Engineer: A glycine, with no side chain to cover its backbone, sits in a loop between a helix and a strand at this site on an HTH marR-type domain-containing protein. The binder is a nanobody.

Target sequence: MILNRVSAALARSGRIADTAIREALAARGLKPGHAHVLSLLAERGRLSQRALLEELGVDPSVLVTLLNVLEDRGLVTRRRDPRDRRRHIVEISADGVALVAEVDEAVLAVEKELFADLDQEEVRTLRALLDRIAAADARACTE

Starting nanobody: DVQLVESGGGLVQPGGSLRLSCAASESYLSSKLMAWYRQGPGEQRELVAVIFSDDFQVYADSVKGRFTISRDNAKNMVYLLMSNLRPEDTAVYYCNRLIRGPWGQGTQVTVSS

Computed backbone of the complex, before any changes:
């Protein structure tokens, strides 16, 4: 067993966080893909479907499925791009913005519990270390 | 450090209008989204309106057609024009970014006959 290695500890902690976050999303009827779309839109207000595909890195049919769910719930709307009517613009609604804020609050509550034994400097250090790991992986993929 | 100061509230009769203002203490707003929230007595704070950096606007259903959010980046101001006010609009109104942070004092709007 490799349970004492840092990589194993990281994987175990990651599963704990992922489970808690998925539960918080599920309580609001969301899957991670829905939350990702809403988060991008909450920042920008509206994005083309092409921009969403680029940001999410998913197949077009997967994005259409995500958008159907979100639109059926009144969280986004799709309308034709006035500059090119073959393209669609996805716009967040006020309900969508409010749900993103609610989800953000729920995730912060999860983090408060998960990091209860860490001070703020330790949390900032953890974030910086995780970002460095992610950056190294991105370079490996492109080289 | 940036402070956001709300103003323009007051007592108004049903059907009346008010314009709320939100001033930043320094040049701040040209690339930021801004929002108005409100909190009625004993209620949770709720989103009322959002204006995005490209001037796209969204509104809560309860205020659609009656409220207009706008901004003036040269003056570092965000506004909420409220028309056809109802007693249900009585609340403390706050401006903020979508991302949570410390809330200011807000501005009281009271709609009463």
């Amino acid at each position: 067993m490799i349970l004492n290695r840092v990589s194993a500890a990281l994987a175990r902690s990651g599963r704990i966080a992922d489970t808690a976050i998925r539960e918080a999303l599920a309580a609001r009827g969301l899957k991670p893909g829905h939350a990702h779309v809403l988060s991008l839109l909450a920042e920008r207000g509206r994005l083309s479907q092409r921009a969403l595909l680029e940001e999410l890195g998913v197949d077009p049919s997967v994005l259409v499925t995500l958008l159907n769910v979100l639109e059926d719930r009144g969280l986004v709307t799709r309308r034709r791009d006035p500059r090119d009517r073959r393209r669609h613009i996805v716009e967040i609604s006020a309900d969508g913005v409010a749900l993103v804020a609610e989800v953000d609050e729920a995730v912060l509550a999860v983090e408060k519990e998960l990091f209860a034994d860490l001070d703020q400097e330790e949390v900032r250090t953890l974030r910086a270390l995780l970002d460095r790991i992610a950056a190294a992986d991105a370079r490996a993929c492109t080289e | 450090d940036v402070q956001l100061v709300e103003s323009g509230g007051g007592l108004v009769q049903p059907g009346g209008s008010l314009r709320l203002s939100c001033a930043a203490s320094e040049s701040y707003l040209s690339s930021k989204l801004m929002a108005w929230y409100r909190q009625g007595p004993g209620e949770q704070r709720e989103l009322v309106a959002v204006i995005f950096s490209d001037d796209f606007q969204v509104y809560a259903d309860s205020v659609k057609g009656r409220f207009t959010i706008s901004r003036d980046n040269a003056k570092n101001m965000v506004y909420l024009l409220m028309s056809n006010l109802r007693p249900e609009d009585t609340a403390v109104y706050y401006c903020n970014r979508l991302i949570r942070g410390p809330w200011g004092q807000g501005t009281q709007v009271t709609v009463s006959s």

Analyst: That is the target's Gly45. Numbering runs sequentially along each chain, not by an antibody scheme. Every structure and binding effect we discuss is computed, not measured.

Engineer: What happens with lysine in place of the binder's Tyr59, in CDR2?

Analyst: Computed binding goes down. Both side chains only graze the target's Ala94, so the contacts don't explain the loss. The starting design remains our baseline, which changes only when a mutant improves on it.

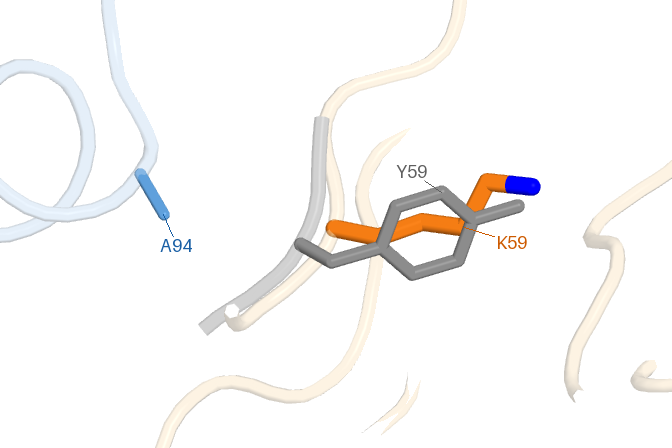
Lysine in place of Tyr59 near target Ala94, with the old side chain gray, the new one orange and target residues blue. In every panel, a dashed line is a polar contact in that particular model; the text goes by what most predictions agree on, which may be fewer bonds.

Engineer: And isoleucine in place of Leu33 in CDR1, with proline in place of Val50 in CDR2?

Analyst: The pair lowers computed binding. Position 33 trades a glancing contact with the target's Ala42 for packing against Glu43, while position 50 still skims Val97. Proline may disturb the binder's strand, but neither replacement is isolated.

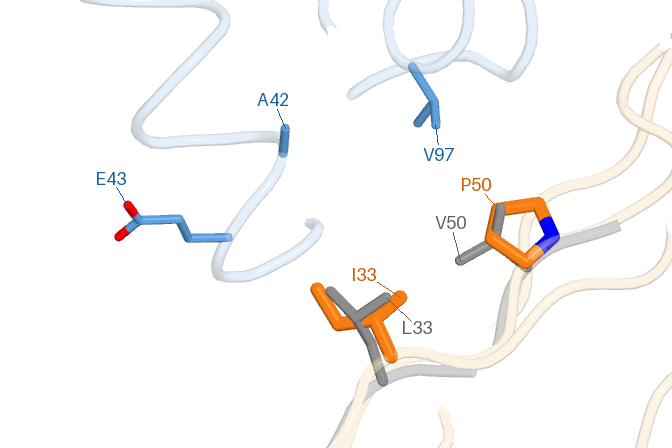
Isoleucine in place of Leu33 and proline in place of Val50, with target Ala42, Glu43 and Val97.

Engineer: What about asparagine in place of Phe52, in CDR2?

Analyst: Computed binding goes down sharply. The phenyl ring lies against the target's Arg44 and Gly45, whereas the mutant has no reliable predicted placement. A small polar group probably cannot cover that backbone as a flat ring does.

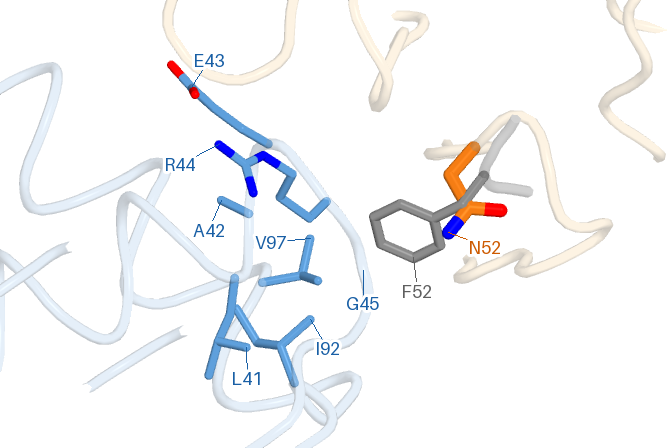
Asparagine in place of Phe52, with target residues including Arg44 and Gly45.

Engineer: How does tyrosine in place of Arg100, in CDR3, fare?

Analyst: Computed binding goes up, and this mutant becomes the baseline. Arginine brushes the target's Asp104, Glu105 and Leu108, and tyrosine brushes only Asp104. There is no salt bridge to lose despite the nearby acids, but no new contact accounts for the gain.

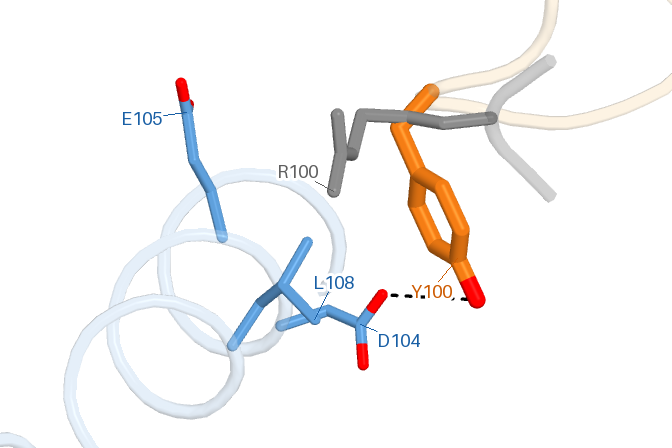
Tyrosine in place of Arg100, with target Asp104, Glu105 and Leu108.

Engineer: And glutamate in place of Phe52?

Analyst: There is a large drop in computed binding. The baseline's ring spans the target from Ala42 to Gly45, and the mutant cannot be placed with confidence. Glutamate is costly to bury, and the target's nearby Arg44 apparently doesn't compensate.

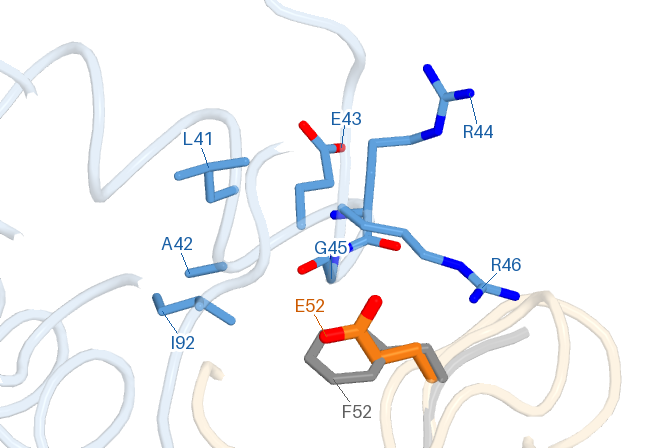
Glutamate in place of Phe52, laid onto the earlier design's pose beside target Leu41 through Arg46 and Ile92.

Engineer: What does phenylalanine in place of Ile99 do in CDR3?

Analyst: It leaves computed binding about the same, so isoleucine stays. The ring keeps the contact with the target's Ala101 and adds Ala42 and Val100, while the binder's Leu33 settles against target Glu43. More contact doesn't necessarily improve a design.

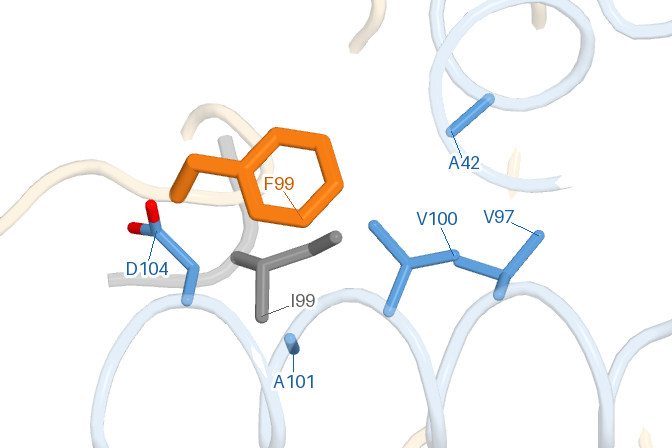
Phenylalanine in place of Ile99, with target residues including Ala42, Val100 and Ala101.

Engineer: How about tryptophan in place of Phe52?

Analyst: Computed binding goes up, and Trp52 joins Tyr100 in the baseline. It still rests on the target's Ala42, Arg44 and Gly45, gives up Glu43, and reaches Ile92 and Val97. It also hydrogen-bonds to the backbone of Ala42. The indole's broader surface and its NH donor, which a phenyl ring lacks, plausibly both help.

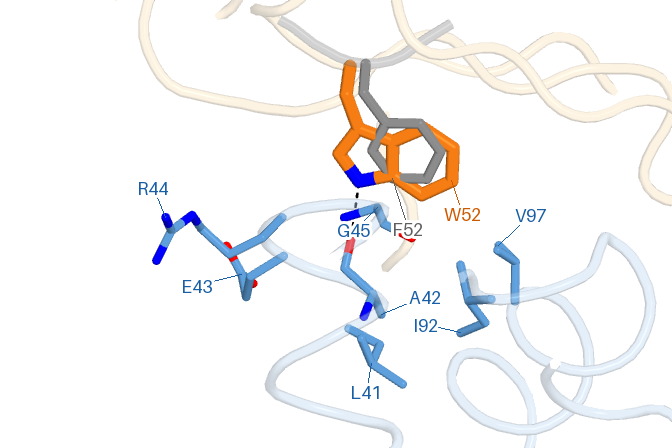
Tryptophan in place of Phe52, with target residues including Ala42, Gly45, Ile92 and Val97.

Engineer: And glutamine in place of Phe56, also in CDR2?

Analyst: Computed binding falls a long way. Phenylalanine lies across the target's Gly45, Arg46 and Glu91. Glutamine keeps only Arg46 of those, adding a hydrogen bond to the backbone of Arg44. That bond seems a poor exchange for the ring's coverage.

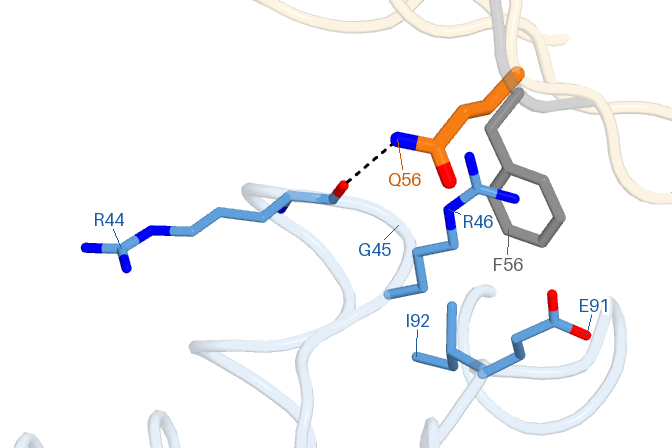
Glutamine in place of Phe56, with target Arg44, Gly45, Arg46, Glu91 and Ile92.

Engineer: What comes of lysine in place of Gly101, in CDR3?

Analyst: Computed binding holds roughly level, and the replacement isn't kept. Neither residue makes lasting contact with the target.

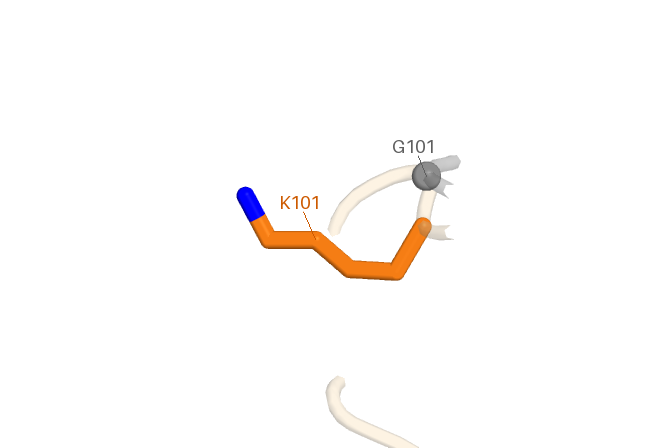
Lysine in place of Gly101, with no target residue near enough to draw.

Engineer: Suppose that lysine comes with asparagine in place of Tyr28, in CDR1?

Analyst: Again computed binding hardly moves, and the baseline stands. Neither position engages the target consistently, before or after, which probably explains the tolerance.

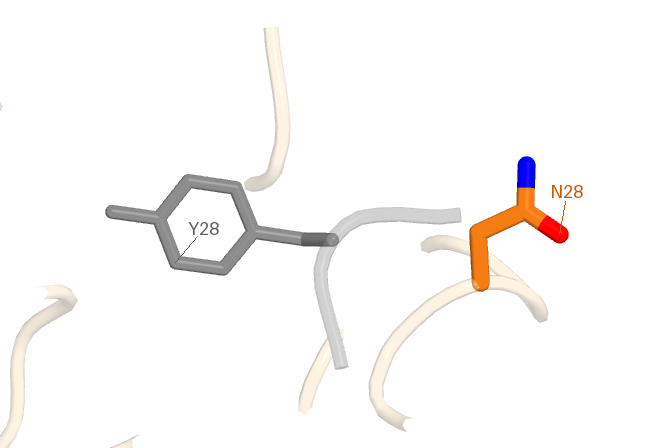
Asparagine in place of Tyr28, with the old binder laid onto the new pose and no target residue within drawing range.

Engineer: What about serine in place of Phe56?

Analyst: Computed binding goes down steeply. Packing against the target's Gly45, Arg46 and Glu91 dwindles to a light touch on Arg46, and the binder's Asp54 loses its salt bridge to that arginine. As with glutamine, losing the ring is the likely cause.

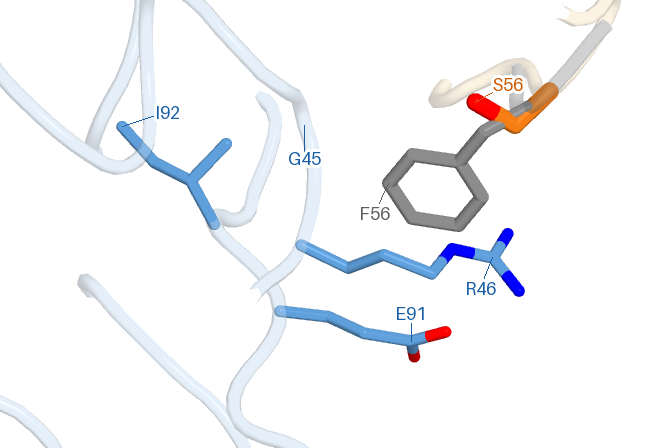
Serine in place of Phe56, with target Gly45, Arg46, Glu91 and Ile92.

Engineer: And leucine in place of Trp52, together with tryptophan in place of Leu98 in CDR3?

Analyst: Together they bring computed binding down. Leu52 retains only the target's Gly45, which the binder's Phe56 no longer covers. There are gains: binder Asp54 meets Gly45, and binder Ser53 hydrogen-bonds to the target backbone at Glu43 and Arg44. Trp98 keeps target Val97, Val100 and Ala101, adding Ala42 and a hydrogen bond to Asp104. Losing the indole at 52 may outweigh all this, though the two effects can't be separated.

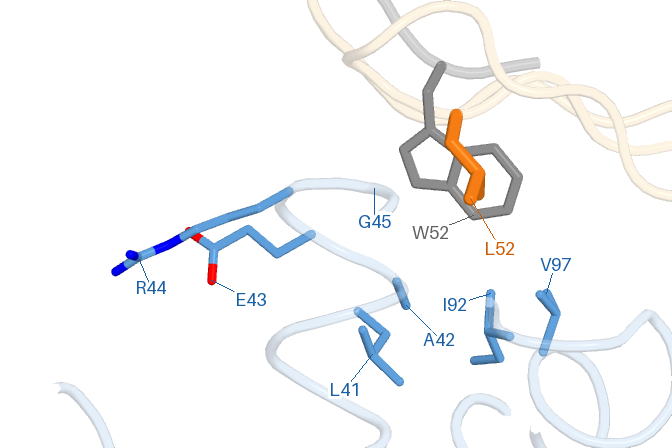
Leucine in place of Trp52, with target residues including Ala42, Gly45, Ile92 and Val97.

Engineer: How does asparagine in place of Leu33 do?

Analyst: Computed binding is essentially unchanged, so the baseline keeps leucine. A faint contact with the target's Ala42 gives way to a hydrogen bond to the backbone of Glu43. Meanwhile the binder's Val50 and Leu98 lose their packing against target Val97 and Ala101 respectively, perhaps cancelling the benefit.

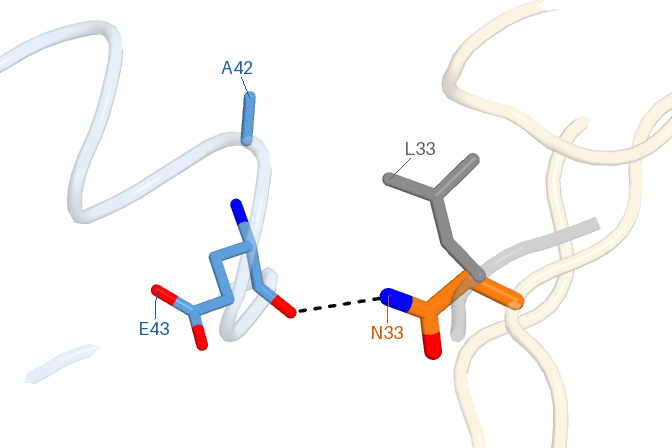
Asparagine in place of Leu33, with target Ala42 and Glu43.

Engineer: And that same asparagine with glycine in place of Ile99?

Analyst: Computed binding goes up, and both enter the baseline. Asn33 again bonds to the target's Glu43 backbone. Ile99 had been lying against target Asp104, whereas glycine makes no persistent contact. The binder's Leu98 loses target Ala101, and its Asp61 comes near the like-charged target Asp95, so the contacts offer no clear explanation. Since asparagine alone is neutral, glycine appears to matter, perhaps by letting CDR3 relax, but it may need the asparagine too.

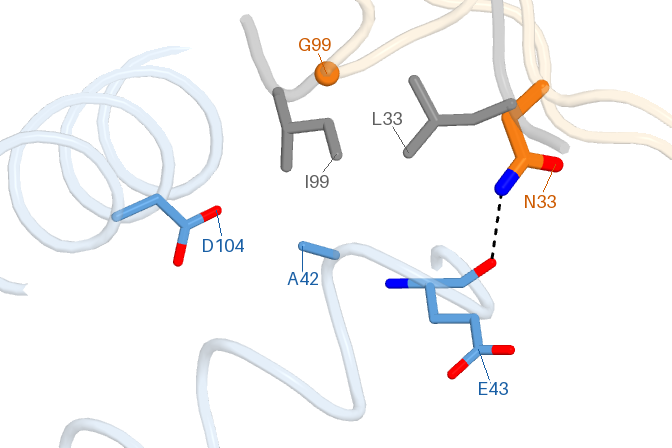
Asparagine in place of Leu33 and glycine in place of Ile99, with target Ala42, Glu43 and Asp104.

Engineer: What about proline in place of Trp52, with glutamine in place of Tyr59?

Analyst: Computed binding goes down heavily. No dependable complex is predicted, so nothing can be compared with Trp52's hydrogen bond and packing, or Tyr59's slight contact with target Ala94. Earlier mutants make the missing ring the main suspect, but either replacement could contribute.

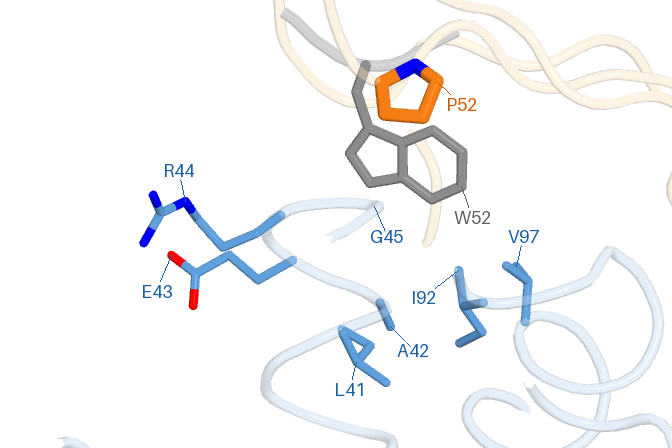
Proline in place of Trp52, laid onto the earlier design's pose beside target Leu41 through Gly45, Ile92 and Val97.

Engineer: Which design comes out best overall?

Analyst: The one carrying Asn33, Trp52, Gly99 and Tyr100. Its computed binding is far above the starting design's, and its interface is predicted with confidence.

Final nanobody: DVQLVESGGGLVQPGGSLRLSCAASESYLSSKNMAWYRQGPGEQRELVAVIWSDDFQVYADSVKGRFTISRDNAKNMVYLLMSNLRPEDTAVYYCNRLGYGPWGQGTQVTVSS

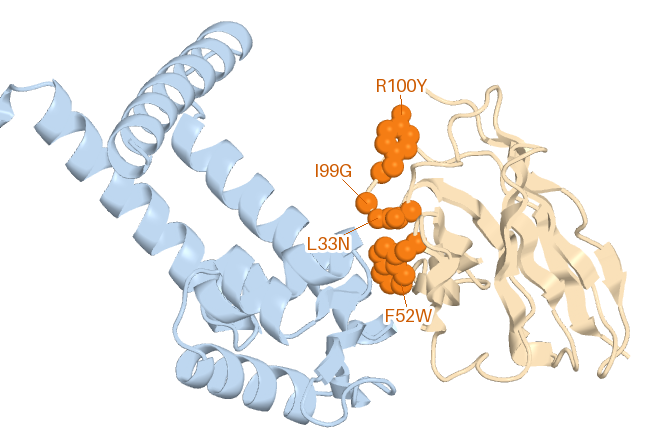
The whole final complex, with the target pale blue, the binder pale orange and side chains that differ from the start as orange spheres.

Engineer: So what does this target want from a binder?

Analyst: The predictions favor two aromatic side chains around the target's Gly45: tryptophan at binder position 52, bonding to the Ala42 backbone and reaching Ile92 and Val97, and phenylalanine at 56, covering Arg46 and Glu91. Beside them, the binder's acidic Asp54 pairs with target Arg46, and its nonpolar Leu47, Val58 and Leu98 cover the target helix at Ala94 and Val97.

They also favor tyrosine at 100, and asparagine at 33 together with glycine at 99, for less certain reasons. They weigh against lysine at 59, the proline-containing pairs and, above all, trading either aromatic ring for a polar or charged side chain.